# Antibody replacements against a DUF305 domain-containing protein

The starting design is an antibody Fv set against a largely helical face of its target, a DUF305 domain-containing protein from Alphaproteobacteria. All structures and binding effects here are computed, and none are measured.

Target: MKAIAILAASAAMFAAPALAQQSGAQQQGPASMQHGQMAKQDYMKGMQDMHQKMMSANDADPDRAWALKMIEHHRGGIAMSDAVLKHGDDVEAKQMAQKSAEMQRKEIAELQAWLDKHGGRTPKP

Starting design: VH: DVQLQESGPGLVKPSQSLSLTCSVTGYSDDNVELWNWIRQFPGNKLEWMGYIYLSGFRRYNPSLKNRVSITRDTSKNQFFLKLNSVTAEDTARYYCTREDIYIFYWGQGTLVTVSA VL: DIVMTQSQKFMSTSVGDRVSITCKASQNIGSFLAWYQQKPGQSPKLLIYSASNRHTGVPDRFTGSGSGTDFTLTINNMKSEDLADYFCQQYFDFPYTFGAGTKLELK

Here is the predicted structure of the unmutated complex.
């Protein structure tokens, strides 16, 4: 848990430069509107999938339950990073999303390795 | 089961471009997976060439000095390697891989020889 | 780039022996280390991930140990089917890098 909680702080650290510009404001043509709509759909799908998977990631051991849920939380975070990497146009926002996704992948690997030594990855409700 | 199959010309002339296709079967998209190209030189040395995400985002090995391009056709479950300005030093067995949180699933590899 | 060094290019061994293959990283990579086995004409096969976790189906005579910069793959009770090339690979940072390999040979 505590190592995963650092993710939220890391996202705030990357947002600190606040150099995100209104890069899309001057490009509000048909293609820009399509990317905005597609991004909203990708965010919604990622959030809904994450919610369902976190709700079903149950275990009688609270340490295992936390690890199982955080893996699904991070998969959802990566999906949202992928959406901005696919549809966004601001270099700094994309850089923050890439670094966030890479960090979450490493944390998933650590959680999985811990689960593999503590009863496996299959939930035991 | 996900299966990976590399295809493309086995012989390429120097200064031309090497183009390979990775065809994927048994696949469903997953946002955490990376799709890599890795090559193995004569003498067994392995070199990671780059990856592509589902989103289309790419990362390349700097050692390839911008000669490499990885692209994807999601409608056909294929991704592609293009390597420009090849020399004999690019002769290798080229693998495509699916990577699931640092667990690599390898194709069989395809030998590409760069020769006049 | 993180350089992965396997100092022994060849190792002579006998069936039944305990064999240890080493790998050194040029910087601390924590436990972000994998071991692969490759037989002639085949793709690399994953043996160990996260430095010490056996991949599914890998016999328990294969063990991985170490963290940080120094890593070891140990084969207890070596069998003839274990004659292969063995590679370490770091996945701590891009580019992913591999050791040059260690080839096990019969004495």
């Amino acid at each position: 848990m505590k190592a995963i909680a650092i993710l939220a702080a890391s996202a705030a650290m990357f947002a600190a430069p606040a150099l995100a510009q209104q890069s899309g404001a001057q490009q509000q043509g048909p293609a820009s509107m399509q990317h905005g709509q597609m991004a909203k759909q990708d965010y919604m799908k990622g959030m809904q999938d994450m919610h369902q998977k976190m709700m079903s990631a149950n275990d009688a051991d609270p340490d295992r339950a936390w690890a199982l849920k955080m893996i699904e939380h991070h998969r959802g975070g990566i999906a949202m990073s992928d959406a901005v990497l696919k549809h966004g146009d601001d270099v700094e926002a994309k850089q923050m999303a890439q670094k966030s996704a890479e960090m979450q992948r490493k944390e998933i690997a650590e959680l999985q390795a811990w689960l593999d030594k503590h009863g496996g990855r299959t939930p035991k409700p | 089961d996900v299966q990976l199959q590399e295809s493309g010309p086995g012989l390429v002339k120097p200064s031309q471009s090497l183009s390979l296709t990775c065809s994927v079967t048994g696949y469903s998209d997953d946002n955490v997976e990376l799709w890599n190209w890795i090559r193995q030189f004569p003498g067994n040395k392995l070199e990671w060439m780059g990856y592509i995400y589902l989103s289309g985002f790419r990362r390349y090995n700097p050692s390839l000095k911008n000669r490499v391009s990885i692209t994807r056709d999601t409608s056909k479950n294929q991704f592609f390697l293009k390597l420009n300005s090849v020399t004999a030093e690019d002769t290798a067995r080229y693998y495509c891989t699916r990577e699931d949180i640092y667990i690599f699933y390898w194709g069989q590899g395809t030998l590409v020889t760069v020769s006049a | 780039d993180i350089v992965m060094t396997q100092s022994q290019k060849f190792m002579s061994t006998s069936v039944g022996d305990r064999v240890s293959i080493t790998c050194k990283a040029s910087q601390n990579i924590g436990s972000f280390l994998a071991w692969y086995q490759q037989k002639p004409g085949q793709s690399p096969k994953l043996l160990i991930y996260s430095a010490s976790n056996r991949h599914t189906g890998v016999p328990d005579r294969f063990t991985g140990s170490g963290s940080g910069t120094d890593f070891t793959l140990t084969i207890n009770n070596m069998k003839s089917e274990d004659l292969a090339d063995y590679f370490c690979q770091q996945y701590f940072d891009f580019p992913y890098t591999f050791g040059a390999g260690t080839k096990l040979e019969l004495k």

Numbering runs sequentially along each chain. The heavy loops cover target R75 through A109, forming salt bridges with R75, E102 and R105, while the light chain reaches from target E102 to K117. Each trial is compared with the reference, the best design so far.

## Heavy V32Q and light G30R

Heavy V32 lies against target R75 and I78, its backbone hydrogen-bonded to R105. Light G30 makes no lasting contact. The predicted outcome is a large gain of affinity, and both replacements enter the reference.

Heavy Q32 keeps the valine's contacts and adds hydrogen bonds to the side chain and backbone of target R75, although heavy N31 loses its bond there. Light R30 forms a salt bridge with target E110. Either new polar pairing could explain the gain.

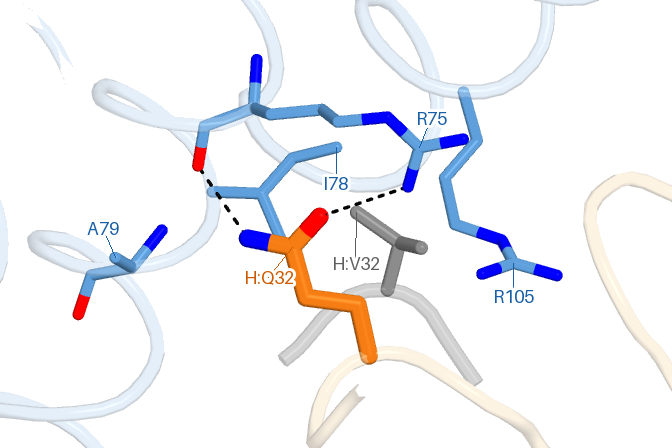
Heavy V32Q near target R75, I78 and R105, with the old side chain gray, the new one orange and target residues blue. Throughout, dashed lines are the polar contacts of just the one model drawn; the text counts only contacts that most of the models share.

## Heavy S55D, F57H and R59F

Heavy S55 grazes target D82 and K86, heavy F57 rests on L85 and Q98, and heavy R59 pairs with E102. The variant is predicted to bind far less tightly, so the reference stands.

No reliable pose emerges. An acid beside target D82, a less hydrophobic ring and removal of the salt bridge are all plausible causes.

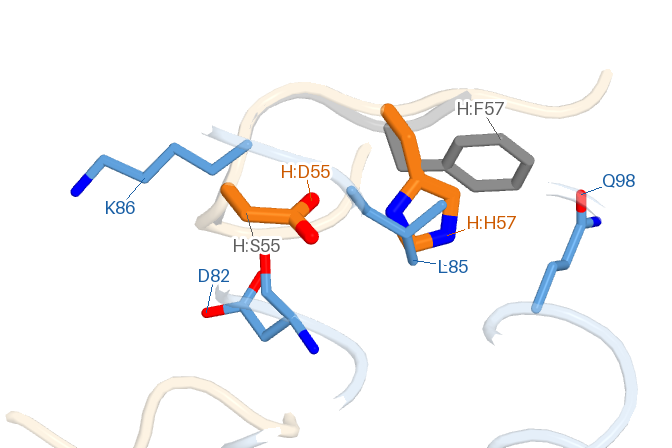
Heavy S55D and F57H, overlaid on the earlier pose, with target D82, L85, K86 and Q98.

## Heavy I101F and light H55F

Heavy I101 touches target I108 and A109, while light H55 has no steady partner. Predicted affinity goes up, and both replacements are kept.

Heavy F101 spreads across target R75, I78, R105 and I108, where an aromatic ring can cover both aliphatic side chains and arginine stems. That is the likelier source of the gain, though an indirect effect of light F55, still unengaged, remains possible.

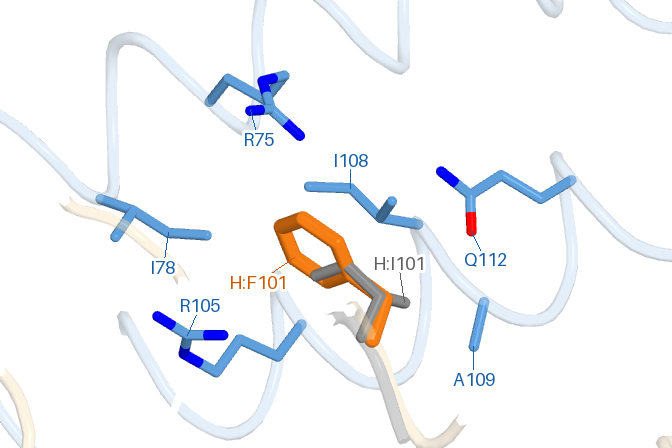
Heavy I101F among target R75, I78, R105 and I108.

## Heavy R59I and light S52P

Heavy R59 forms its salt bridge with target E102, and light S52 hydrogen-bonds to K117. The replacements appear to leave predicted affinity much lower and are dropped.

Heavy I59 only brushes target Q98 and E102, and light P52 loses contact. Neither can supply the polar interaction it displaces, which probably explains the decline.

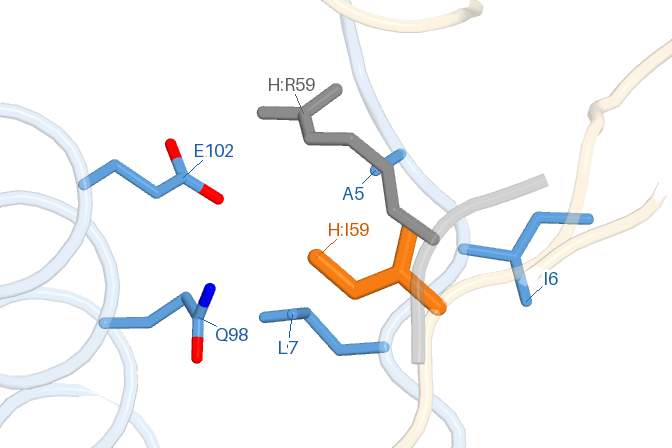
Heavy R59I with target Q98 and E102.

## Heavy Y53R, heavy F101H and light S52T

Heavy Y53 lies on target D82 and R105, heavy F101 covers the patch around I78, and light S52 bonds to K117. With these replacements, the modelled hold loosens sharply, and none is kept.

Heavy R53 pairs with target D82 but brings positive charge near R105, and heavy H101 retains only I108. Light T52 preserves its hydrogen bond. Repulsion and reduced packing may outweigh the added salt bridges, including one from heavy E99 to target R105.

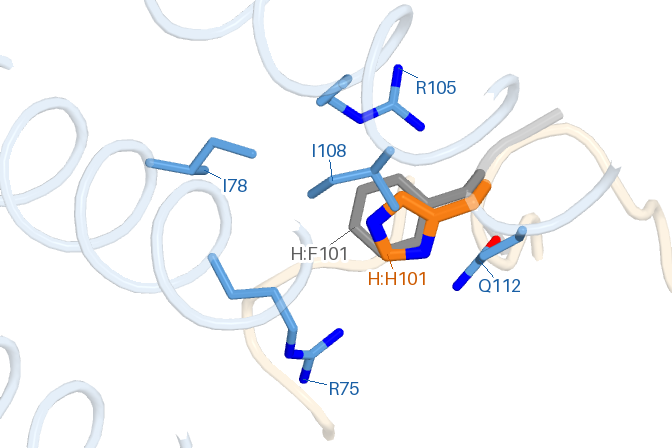
Heavy F101H with target R75, I78, R105 and I108.

## Heavy Y51N and Y53K

Heavy Y51 hydrogen-bonds to target E102, and heavy Y53 contacts D82 and R105. Predicted binding is far down, leaving the reference unchanged.

Neither new residue holds a contact, the pose shifts, and heavy F57 leaves target Q98. Removing both rings may disturb how this loop seats.

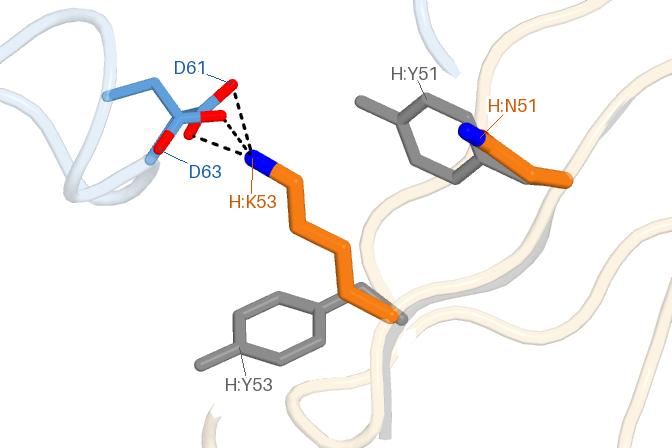
Heavy Y51N and Y53K, with the old binder overlaid on the new pose, and target D61 and D63.

## Heavy Q32F, heavy Y102F and light R30I

Heavy Q32 bonds to target R75, heavy Y102 lies along R105, K106 and A109, and light R30 pairs with E110. The predicted outcome is a large loss of affinity, and the variant is set aside.

Both phenylalanines preserve the packing, but the hydrogen bonds to target R75 and the salt bridge to E110 disappear. New contacts elsewhere apparently cannot compensate for these polar losses.

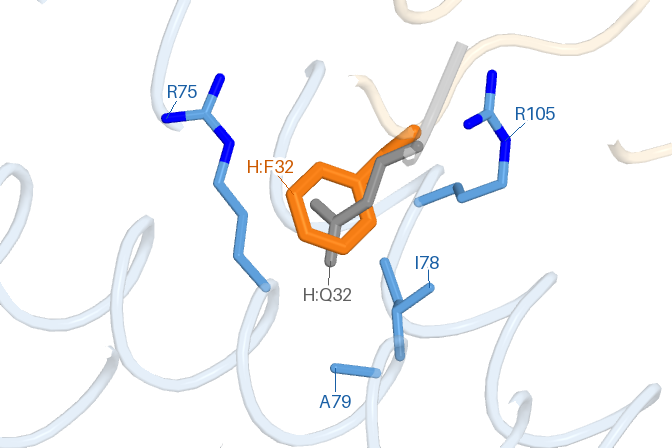
Heavy Q32F beside target R75, I78 and R105.

## Light Y49F and F92L

Light Y49 hydrogen-bonds to target D116, and the backbone of light F92 bonds to K106. This variant is expected to bind less tightly than the reference, which stays.

Light L92 keeps the backbone bond, whereas light F49 merely skims target D116 and R121. The missing hydroxyl is the simplest explanation, though it is not tested alone.

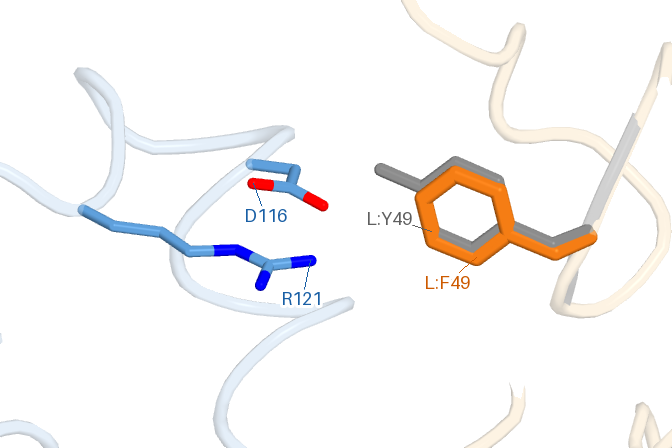
Light Y49F with target D116 and R121.

## Heavy L34Y and Y51D

Heavy L34 rests against target R105, and heavy Y51 bonds to E102. Predicted affinity stays about the same, and the reference is retained.

Heavy Y34 still meets target R105, while heavy D51 has no stable partner. Either the lost hydrogen bond matters little or the larger ring offsets it.

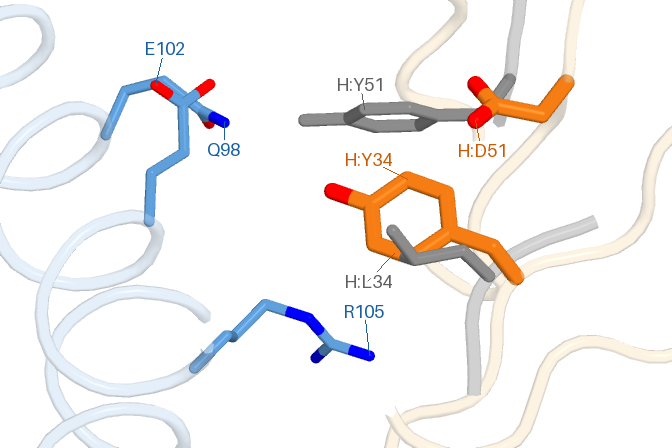
Heavy L34Y and Y51D near target Q98, E102 and R105.

## Heavy L34I and S55I

Heavy L34 contacts target R105, and heavy S55 sits against D82. These replacements seem to leave computed affinity roughly where it was and are not adopted.

Heavy I34 maintains the contact, and heavy I55 touches both target D82 and K86. Extra hydrocarbon probably offers little against charged groups.

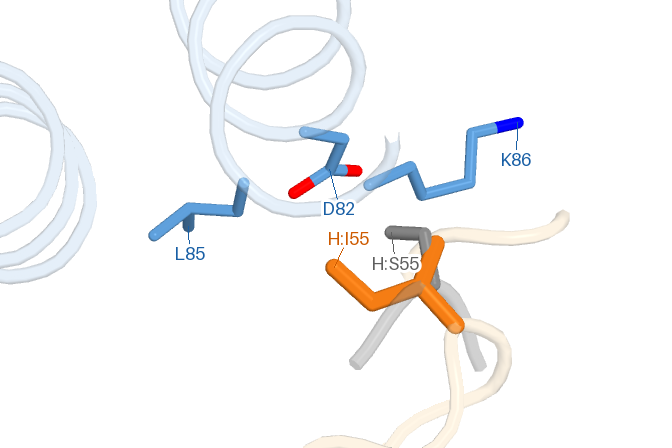
Heavy S55I with target D82, L85 and K86.

## Heavy Q32Y and R59K

Heavy Q32 bonds to both the side chain and backbone of target R75, and heavy R59 pairs with E102. With both replaced, the predicted hold loosens, so the reference remains.

Heavy Y32 loses the bond to the R75 side chain but keeps the rest, and heavy K59 preserves the salt bridge. The missing bond may be responsible, although lysine could also pair less effectively than arginine.

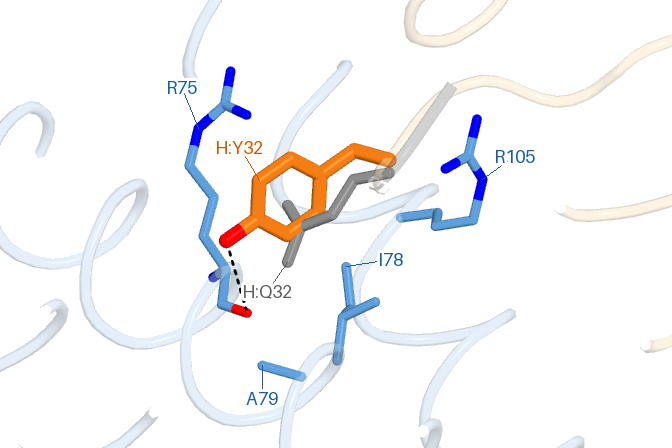
Heavy Q32Y beside target R75, I78 and R105.

## Heavy L34E and light S52Y

Heavy L34 lies against target R105, and light S52 bonds to K117. Modelled binding is down steeply, and neither replacement is carried forward.

Heavy E34 gains a salt bridge with target R105, but heavy Y102 loses contact with that arginine. Light Y52 leans on target K117 without a hydrogen bond. Burying a carboxylate may cost more than the bridge returns, though the contacts do not settle the cause.

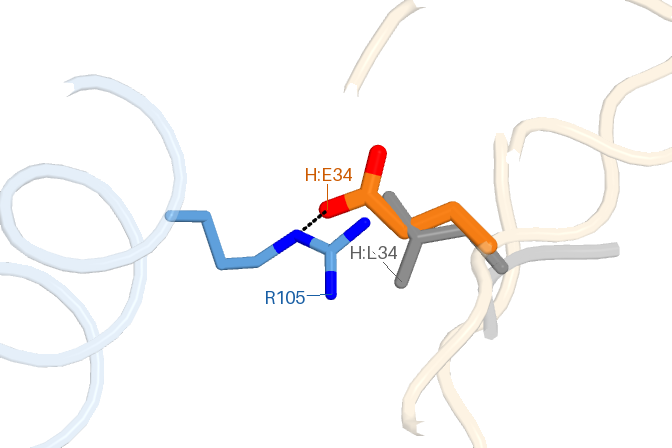
Heavy L34E with target R105.

## Heavy Y51D, S55R and F101Q

Heavy Y51 bonds to target E102, heavy S55 touches D82, and heavy F101 spans R75, I78, R105 and I108. A large loss of affinity is predicted, and the reference holds.

Heavy D51 disengages, and heavy Q101 keeps only target I108. Heavy R55 bridges to target D42 and D82 but approaches K86, heavy R59 nears R105, and heavy Q32 loses its backbone bond. Since Y51D is tolerated in an earlier pairing, lost packing and like-charge crowding are the stronger suspects.

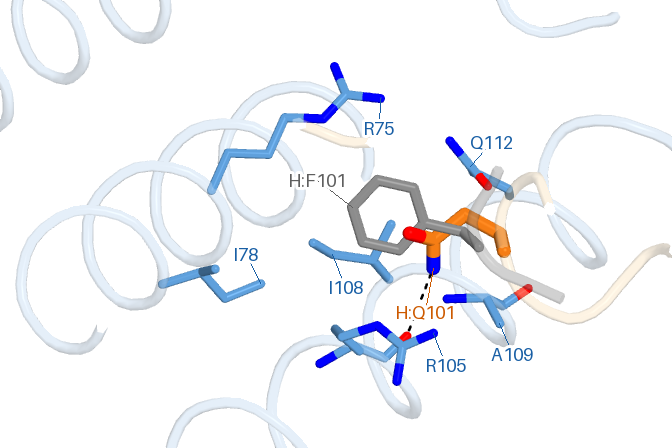
Heavy F101Q among target R75, I78, R105 and I108.

## Heavy N31T, Y53T and Y102S

Heavy N31 has no steady contact, heavy Y53 lies on target D82 and R105, and heavy Y102 meets R105, K106 and A109. The variant is predicted to bind more tightly and becomes the reference.

Heavy T31 remains unengaged, heavy T53 only grazes target R105, and heavy S102 just reaches A109. Elsewhere, heavy Y51 settles against target E102 and heavy F57 extends to S81 and A97, while light S52 loses a hydrogen bond to K117. Smaller side chains may let neighboring residues seat better, but no single replacement can be credited.

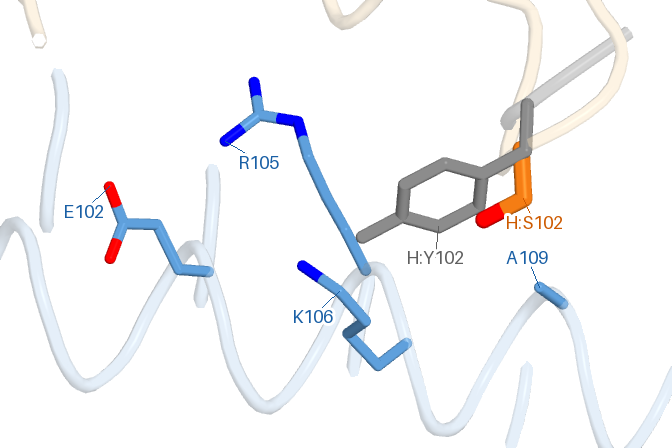
Heavy Y102S with target R105, K106 and A109.

## The final design and the target's preferences

The best design carries heavy N31T, V32Q, Y53T, I101F and Y102S with light G30R and H55F. It has a confidently modelled interface and far higher predicted affinity than the start.

Final design: VH: DVQLQESGPGLVKPSQSLSLTCSVTGYSDDTQELWNWIRQFPGNKLEWMGYITLSGFRRYNPSLKNRVSITRDTSKNQFFLKLNSVTAEDTARYYCTREDFSIFYWGQGTLVTVSA VL: DIVMTQSQKFMSTSVGDRVSITCKASQNIRSFLAWYQQKPGQSPKLLIYSASNRFTGVPDRFTGSGSGTDFTLTINNMKSEDLADYFCQQYFDFPYTFGAGTKLELK

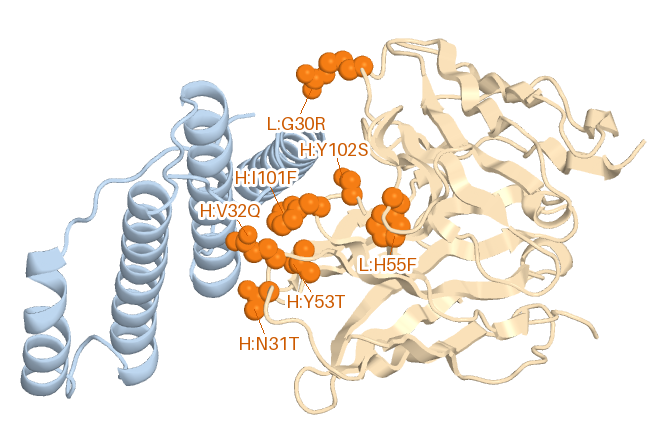
The final complex, with the target pale blue, the binder pale orange and replaced side chains as orange spheres.

The predictions favor a packed center bordered by matched polar groups, with the caution that every trial combines replacements. The center takes an aromatic ring at heavy 101 against target R75, R105 and I108, an uncharged residue at heavy 34 against R105, and phenylalanine at heavy 57 over L85 and Q98. Around it, they favor glutamine at heavy 32 for target R75, arginines at heavy 59 and light 30 for E102 and E110, tyrosine at light 49 for D116, and serine at light 52 beside K117. Small polar residues suit heavy 53 and 102 when introduced together.

The predictions argue against polar substitutes at heavy 101, positive charge at heavy 53, charge of either sign at heavy 55, and trading the bordering polar partners for hydrophobic groups. An added salt bridge does not ensure a predicted gain, particularly when it comes with lost packing or a nearby like charge.